# Substitutions in an antibody Fv directed at an HPt domain

## The sequences and the site

The target was an HPt domain-containing protein from Bacteroidota, possibly a single domain of it, with the sequence: MDELANNNNTPVPDISYLKEMVGDDKETIKEIILLFLEQAPLRMKALKESVQSDDHTKLKTISHSLITELTTVGILSVINDLKRINTASKDMDDLTETVDKIIKAINDGMQGLKTLI

The starting binder was an antibody Fv: VH: DVQLQESGPSLVKPSQTLSLTCSVTGDIDKDNEWSWIRKFPGNRLEYMGYVRDKDRTVYNPSLKSRISITRDTSKNQYYLDLNSVTTEDTATYYCANRLPMYWGQGTLVTVSA VL: DIVLTQSPATLSVTPGNSVSLSCRASQSFQLLKHWYQQKSHESPRLLIKFASRLGSGIPSRFSGSGSGTDFTLSINSVETEDFGMYFCQQLNPRPLTFGGGTKLEIK

Predicted starting complex, target first:
Amino acid sequence: MDELANNNNTPVPDISYLKEMVGDDKETIKEIILLFLEQAPLRMKALKESVQSDDHTKLKTISHSLITELTTVGILSVINDLKRINTASKDMDDLTETVDKIIKAINDGMQGLKTLI
Amino acid sequence: DVQLQESGPSLVKPSQTLSLTCSVTGDIDKDNEWSWIRKFPGNRLEYMGYVRDKDRTVYNPSLKSRISITRDTSKNQYYLDLNSVTTEDTATYYCANRLPMYWGQGTLVTVSA
Amino acid sequence: DIVLTQSPATLSVTPGNSVSLSCRASQSFQLLKHWYQQKSHESPRLLIKFASRLGSGIPSRFSGSGSGTDFTLSINSVETEDFGMYFCQQLNPRPLTFGGGTKLEIK
Repeated sequence: MDELANNNNTPVPDISYLKEMVGDDKETIKEIILLFLEQAPLRMKALKESVQSDDHTKLKTISHSLITELTTVGILSVINDLKRINTASKDMDDLTETVDKIIKAINDGMQGLKTLI
Repeated sequence: DVQLQESGPSLVKPSQTLSLTCSVTGDIDKDNEWSWIRKFPGNRLEYMGYVRDKDRTVYNPSLKSRISITRDTSKNQYYLDLNSVTTEDTATYYCANRLPMYWGQGTLVTVSA
Repeated sequence: DIVLTQSPATLSVTPGNSVSLSCRASQSFQLLKHWYQQKSHESPRLLIKFASRLGSGIPSRFSGSGSGTDFTLSINSVETEDFGMYFCQQLNPRPLTFGGGTKLEIK
């Protein structure tokens, strides 16, 4: 099985927005991607801990930050899920499942972003 | 390194067009992206916009009907035109790269009757 | 537009002491934050890029951090050349905006 064929099934985030904001400076794009890769595990950990502790104030703050950060690097599949958490996490029957979905999307996006640096 | 220098009039009358030139020297990446930023009296900074590859522009919406940023890559020059100025456009104008890391020295433009 | 609120507006400090300057965004935008120093009659100088990375040639007494809407510039052991204006900037979303500034002055 060809390793290149396997990579075709993992979506690479679309960094066109990032290029629009900072230009085609590849070193700057790399720096921003590296910063995201450094900080994203901390966000995922905090998000999971906030669910476990039923801390809706932290859920609102973390989801707000993640909407911006994921939009910047082009991880877009879970933006609406993050918006639901940001506005109404207390009312979600599927909060834990939704957070697990978000964490998976971030991890998958991180793998795709690593191929761009 | 990159060096930027603003040039143009220091006094412009209301309703006229303010036109400034940025001259860029040094180790420039091709199709580099350059911006205009202004500092009002009272130290408020406003990012006006930038020009990017293929002369595409991104403007601050507050200025979009009045602003034009263009370039002449053969001269390594970038231009600001701000139409229909008022006294509220009095500021120190800087050219800079888009991010910005490199700033010109700034040029004070006064809009006065 | 994103409003960046810097506080305090003026901060008086004795050289040798440490300070922290606050920048709060009206919406949460991590990663694309810069900090600038501007001394009288000079152009702004990039201190911190991307929330936490030191700009080229900037002394290590400067550092940046941020969480959610709150961003901080810290100066350990302020030196006399550090007095001046400090601005934060956000780069996402458009339009790019700056904070109103904090004036750091000698106590």

The target site was largely helical. It comprised a stretch from Tyr17 to Val22, a loop from Gly23 to Asp25, a mixed acidic and hydrophobic face from Glu27 to Arg43, and a more polar surface from His64 to Thr72.

All structures were computational predictions, and all outcomes were scores of their interfaces rather than measurements. Each mutant was compared with the best design so far, termed the incumbent. Numbering is sequential along each chain, and residues without a heavy-chain or light-chain label belong to the target.

## The heavy-chain loops and the adjoining light chain

The first substitution was heavy-chain p.Glu33Leu, in CDR-H1. The glutamate had no assignable contacts, because the starting Fv could not be placed reliably on the target. The mutant was a better predicted binder and became the incumbent. Its leucine lay against target Glu20, suggesting that a neutral side chain suited this acidic neighbourhood better than another carboxylate.

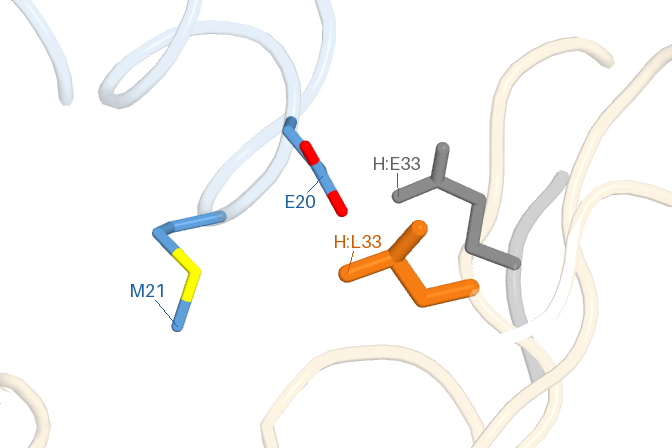
Heavy-chain p.Glu33Leu near target Glu20 and Met21, with the old binder overlaid on the new pose (old side chain gray, new side chain orange, target residues blue). Dashes in these pictures mark polar contacts in a single prediction; the discussion ignores those that don't recur across predictions.

Heavy-chain p.Arg98Gly removed a CDR-H3 side chain that hydrogen-bonded to the backbone of Met21. The substitution was predicted to be tolerated, without advantage, and the incumbent stayed. The glycine made no consistent contact, but the Fv shifted, bringing light-chain Phe29 against target Ile32, Phe36 and Glu69. This packing may have offset the lost bond.

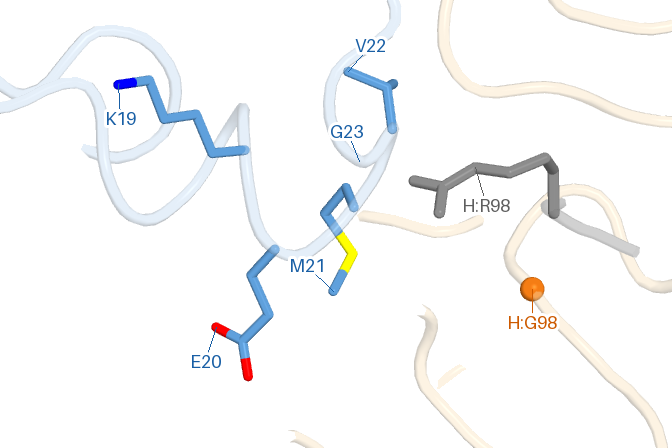
Heavy-chain p.Arg98Gly beside the target segment from Lys19 to Gly23.

The next mutant combined light-chain p.Gln30Tyr, p.Lys49Thr and p.Leu91Met. The glutamine had grazed Leu35 and Gln39, the framework lysine had formed a salt bridge with Glu31, and the leucine backbone had hydrogen-bonded to Tyr17. The combination was inferior by the score and was discarded. No dependable binding orientation emerged, so new contacts could not be read. Loss of the salt bridge was a plausible cause, although it was not isolated.

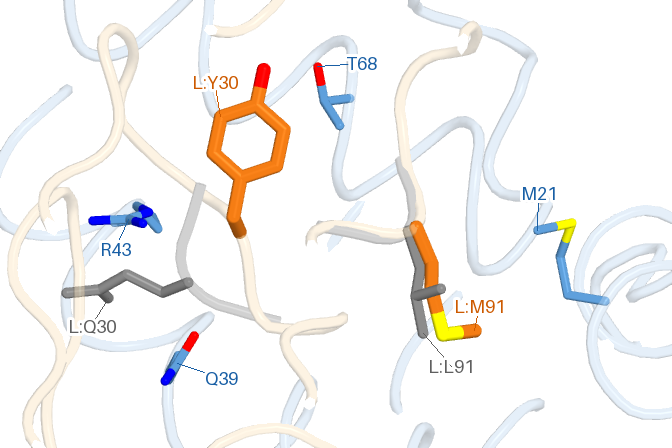
Light-chain p.Gln30Tyr and p.Leu91Met overlaid on the earlier design's pose, with target Met21, Gln39, Arg43 and Thr68.

Heavy-chain p.Leu99Val was paired with light-chain p.Leu91Phe, replacing a CDR-H3 leucine that rested on Met21 and the CDR-L3 leucine whose backbone bonded to Tyr17. This mutant was predicted to bind more tightly, and both substitutions were kept. Each new residue lightly contacted Met21 and Val22, the valine also reaching Thr28 and the phenylalanine Ile32. Heavy-chain Leu33 gained packing on Val22 and Gly23, and heavy-chain Tyr50 bonded to the Glu20 backbone. Packing was lost between heavy-chain Arg52 and Glu20, and between light-chain Phe50 and Thr28. The benefit may have come from a general resettling around Val22.

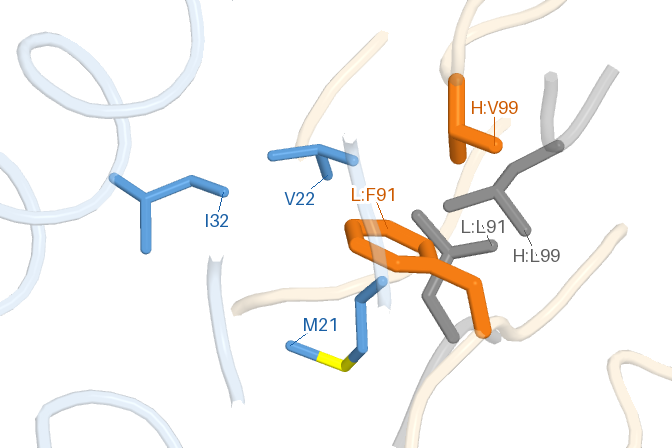
Light-chain p.Leu91Phe and heavy-chain p.Leu99Val with target Met21, Val22 and Ile32.

## The light-chain loops against the target helices

Light-chain p.Ser52Ile altered a CDR-L2 serine that had no persistent target contact. The result was a poorer predicted binder, and the incumbent was retained. The isoleucine reached Leu35 and light-chain Ser28 met His64, while heavy-chain Leu33 lost Gly23. These contacts did not clearly explain the decline, but they showed that added hydrophobic contact need not improve a prediction.

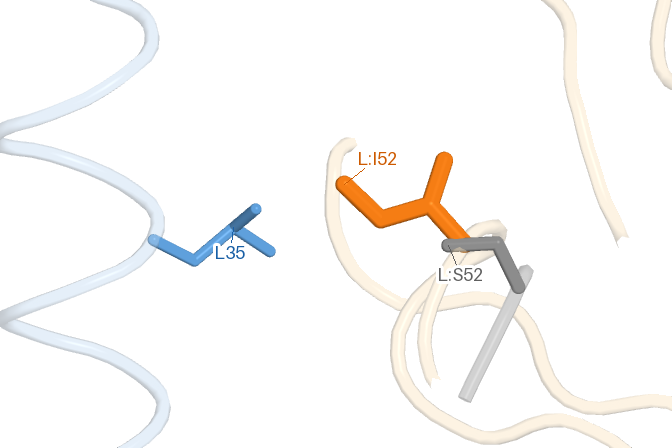
Light-chain p.Ser52Ile beside target Leu35.

Heavy-chain p.Pro100Asn was introduced with light-chain p.Arg53Ile and p.Asn92Val. The proline had brushed Thr28, and the arginine had formed salt bridges with Glu31 and Glu38. The asparagine had hydrogen-bonded to Tyr17 and Thr72 while lying against Tyr17 and Met21. Together the substitutions were predicted to be severely damaging, and none was kept. The valine preserved the packing without the hydrogen bonds, the other new residues made no steady contact, and heavy-chain Val99 gained packing on Val22. Removing charge pairing and hydrogen bonds with so little in return probably accounted for the loss.

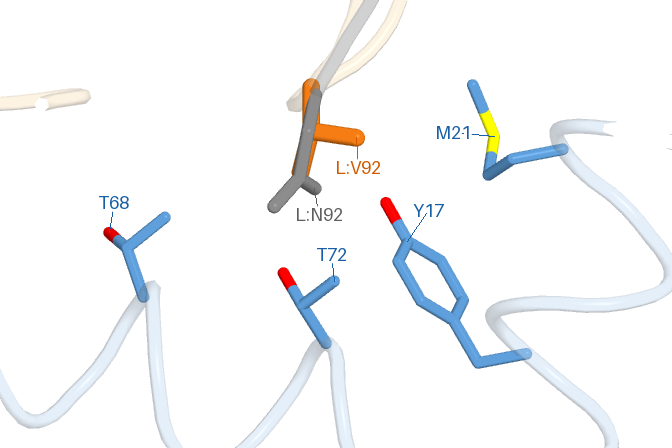
Light-chain p.Asn92Val with target Tyr17, Met21, Thr68 and Thr72.

Light-chain p.Phe29Leu and p.Phe50Val exchanged aromatic rings for aliphatic side chains. The former ring had contacted Thr68, and the latter had covered Glu31, Ile32 and Leu35. Predicted binding was far weaker, so the incumbent stood. The leucine had no stable contact and the valine retained only Ile32, although light-chain Arg53 gained packing on Glu31. Valine was perhaps too short to span this helical face, but the effects of the pair could not be separated.

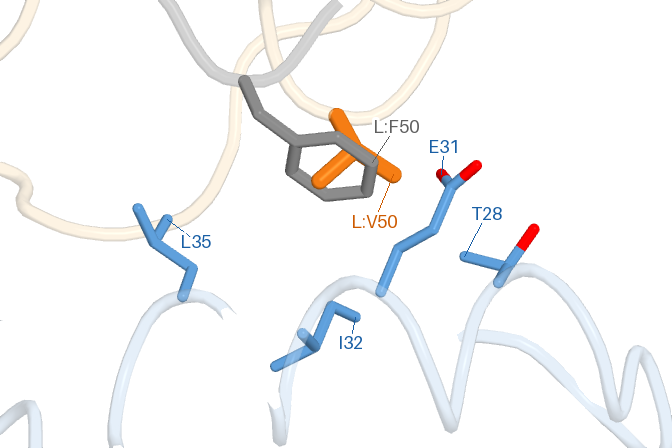
Light-chain p.Phe50Val facing target Thr28, Glu31, Ile32 and Leu35.

In CDR-L1, light-chain p.Leu31Asn replaced a leucine that lay against target Leu35. The substitution was predicted to be damaging and was dropped. The asparagine still met Leu35, while heavy-chain Leu33 lost Gly23. A polar amide was presumably a poorer partner for the target leucine, which could not replace the hydrogen bonds the amide would make with water.

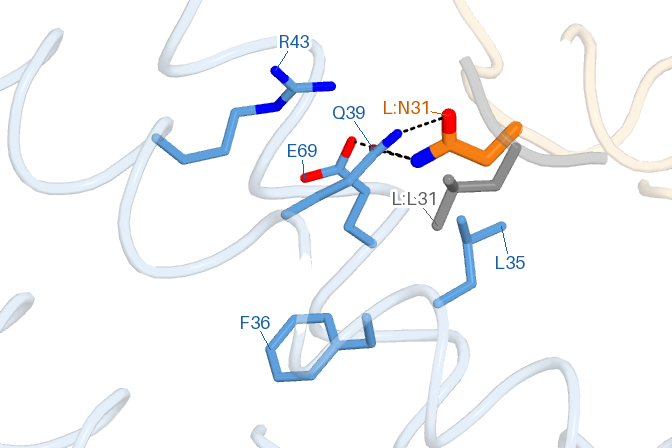
Light-chain p.Leu31Asn among target Leu35, Phe36, Gln39, Arg43 and Glu69.

Another mutant carried light-chain p.Gln30Gly, p.Leu31Tyr and p.Asn92Phe. In the incumbent, the glutamine contacted Arg43, the leucine Leu35, and the asparagine Tyr17, Met21 and Thr72. The mutant was superior by the score and became the incumbent. The glycine sat lightly against Ser65 and Glu69, and the tyrosine extended from Leu35 to Gln39 and Glu69. The phenylalanine gave up the side-chain hydrogen bonds but covered Tyr17, Met21, Thr68 and Thr71. Elsewhere, heavy-chain Asp31 met Asp24, heavy-chain Arg98 formed a salt bridge with Glu27, and light-chain Ser28 met His64. Broader aromatic coverage, perhaps accommodated by the flexible glycine, was a likely explanation for the joint gain.

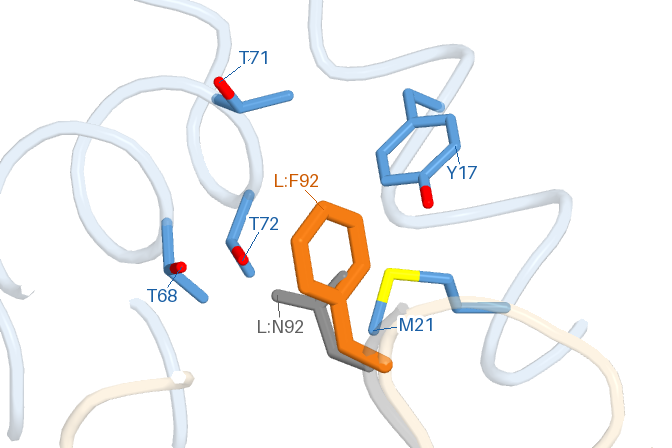
Light-chain p.Asn92Phe with target Tyr17, Met21, Thr68, Thr71 and Thr72.

## CDR-H2, CDR-L3 and the region around Glu20 and Asp24

Heavy-chain p.Asp53Trp was combined with light-chain p.Phe92Gln and p.Arg94Lys. The aspartate had sat near the similarly charged Asp24, the phenylalanine had covered the patch just described, and the arginine had both packed and formed a salt bridge with Glu20. This was a much poorer predicted binder and was not pursued. Neither tryptophan nor lysine held a target contact, and the glutamine only skimmed Met21, although heavy-chain Arg98 gained packing on Asp25. The lost ring and salt bridge probably outweighed any relief of repulsion. In this setting, conserving a positive charge did not conserve its interaction.

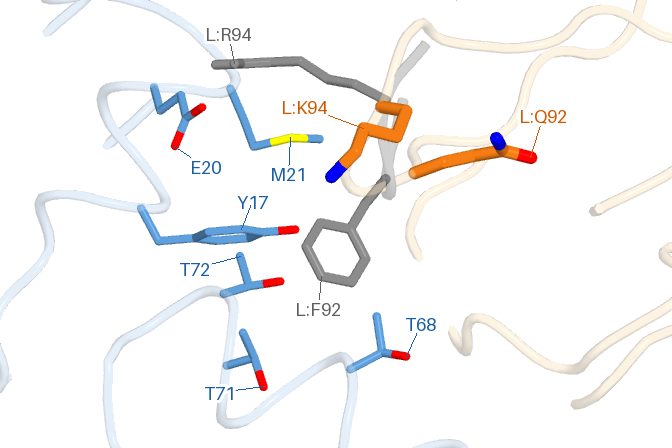
Light-chain p.Phe92Gln and p.Arg94Lys with target Tyr17, Glu20, Met21, Thr68, Thr71 and Thr72.

Heavy-chain p.Lys30Pro and p.Asp53Glu were tested with light-chain p.Ser52Ile and p.Pro93Ser. The lysine and serine being replaced had no regular target partners, the aspartate lay near Asp24, and the light-chain proline had marginal contact with Tyr17. The set was predicted to be advantageous and was carried forward. The new proline made no steady contact, the glutamate remained near Asp24, the isoleucine met Leu35, and the new serine grazed Tyr17 and Met21.

In the same mutant, heavy-chain Arg52 replaced heavy-chain Tyr50 in bonding to the Glu20 backbone, and heavy-chain Val99 settled on Val22. Light-chain Ser28 moved its hydrogen bond from Ser65 to Thr68, and light-chain Lys49 lost its packing on Glu31. Since light-chain p.Ser52Ile had been unfavorable alone in an earlier incumbent, either its effect depended on context or its companions outweighed it.

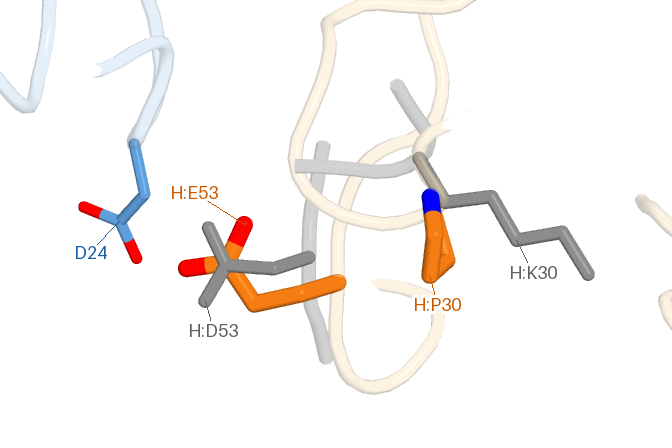
Heavy-chain p.Asp53Glu and p.Lys30Pro with target Asp24.

## Contacts at Thr68, Asp24 and Glu31

Light-chain p.Phe29Val replaced a ring that by now made only glancing contact with Thr68. The mutant was predicted to bind more tightly and took over as incumbent. The valine touched Thr68 just as lightly, but neighbouring light-chain Ser28 gained packing there. A smaller side chain may have allowed the loop to sit closer to the helix.

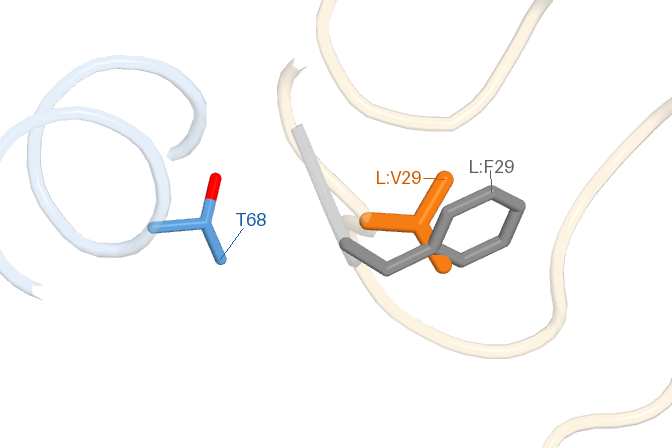
Light-chain p.Phe29Val next to target Thr68.

Heavy-chain p.Asp31Lys reversed the charge of a CDR-H1 residue in slight contact with Asp24. The score was essentially unchanged, and the substitution was not adopted. The lysine lay against Asp24 and their backbones hydrogen-bonded, but heavy-chain Arg52 lost its bond to the Glu20 backbone. Gain and loss may have cancelled, and no new salt bridge appeared.

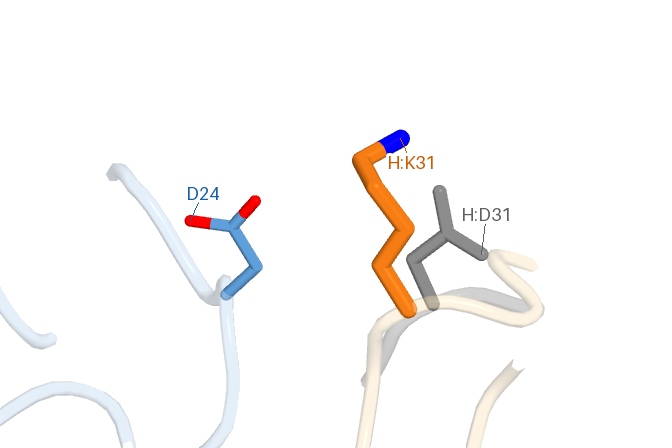
Heavy-chain p.Asp31Lys beside target Asp24.

Light-chain p.Val29Ser and p.Phe50Leu changed the valine that brushed Thr68 and the ring that now covered Thr28, Glu31 and Ile32. The pair was predicted to be tolerated but did not displace the incumbent. The serine kept the faint Thr68 contact, the leucine spanned Glu31, Ile32 and Leu35, and heavy-chain Asp31 came near the like charge of Asp24. Leucine thus seemed to preserve coverage that valine had not, although the backgrounds and accompanying substitutions differed.

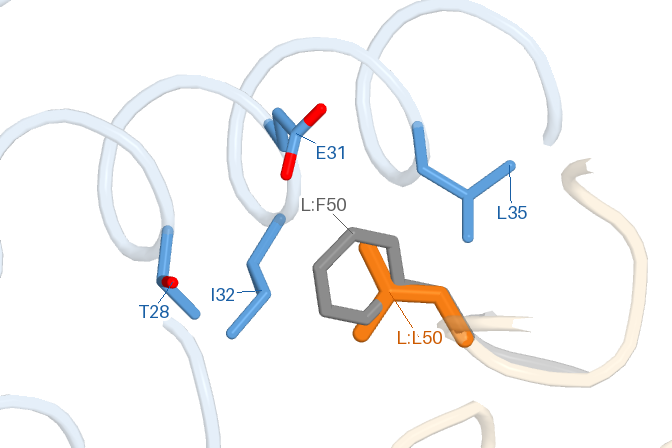
Light-chain p.Phe50Leu facing target Thr28, Glu31, Ile32 and Leu35.

Light-chain p.Lys49Arg exchanged the framework lysine that paired with Glu31. Predicted binding was about the same, and the lysine was retained. Arginine formed the same salt bridge, suggesting that either cation could serve here.

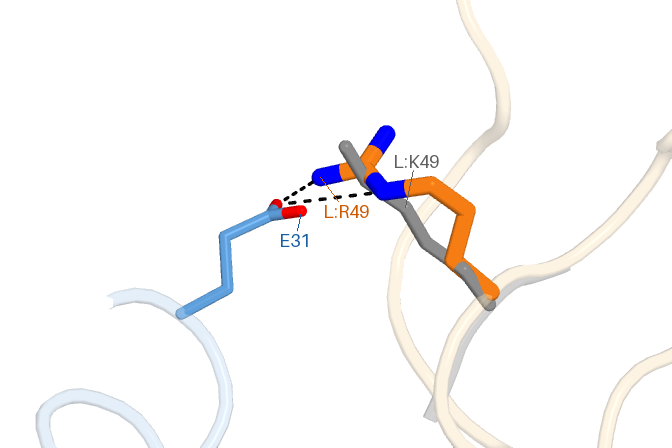
Light-chain p.Lys49Arg with target Glu31.

## The interface as a whole

The best design overall was the incumbent established by light-chain p.Phe29Val: VH: DVQLQESGPSLVKPSQTLSLTCSVTGDIDPDNLWSWIRKFPGNRLEYMGYVREKDRTVYNPSLKSRISITRDTSKNQYYLDLNSVTTEDTATYYCANRVPMYWGQGTLVTVSA VL: DIVLTQSPATLSVTPGNSVSLSCRASQSVGYLKHWYQQKSHESPRLLIKFAIRLGSGIPSRFSGSGSGTDFTLSINSVETEDFGMYFCQQFFSRPLTFGGGTKLEIK

It carried heavy-chain p.Lys30Pro, p.Glu33Leu, p.Asp53Glu and p.Leu99Val, with light-chain p.Phe29Val, p.Gln30Gly, p.Leu31Tyr, p.Ser52Ile, p.Leu91Phe, p.Asn92Phe and p.Pro93Ser. It was a far better predicted binder than the starting Fv, and its interface was modelled with confidence.

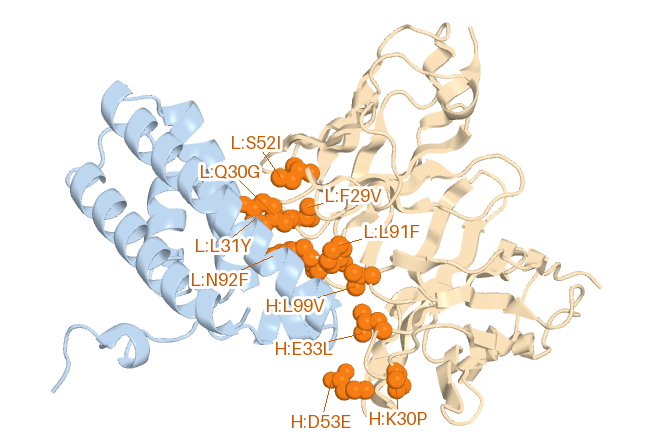
The final complex, with the target in pale blue, the binder in pale orange and side chains that differ from the start as orange spheres.

The predictions favored hydrophobic coverage bordered by positive charge. Heavy-chain Leu33 and Val99 and light-chain Phe91 gathered around target Val22. On the face bearing Ile32 and Leu35, the models favored a large nonpolar side chain at light-chain position 50, either phenylalanine or leucine, and leucine or tyrosine over asparagine at light-chain position 31. Light-chain Leu32 and Ile52 added to this coverage. Light-chain Phe92 spanned Tyr17 and Thr68, and valine was preferred to phenylalanine at light-chain position 29, between the serine and glycine that hydrogen-bonded to Thr68.

The target's carboxylates were met by basic residues: Glu20 by heavy-chain Arg52 and light-chain Arg94, Asp25 and Glu27 by heavy-chain Arg98, Glu31 by light-chain Lys49, and Glu38 by light-chain Arg53. The predictions argued against glutamate at heavy-chain position 33 and asparagine at light-chain position 31. Less certainly, because the evidence came from combined substitutions, they disfavored removing the positive charge at light-chain position 49 or 53, shortening light-chain Phe50 to valine, and replacing light-chain Phe92 with glutamine or light-chain Arg94 with lysine.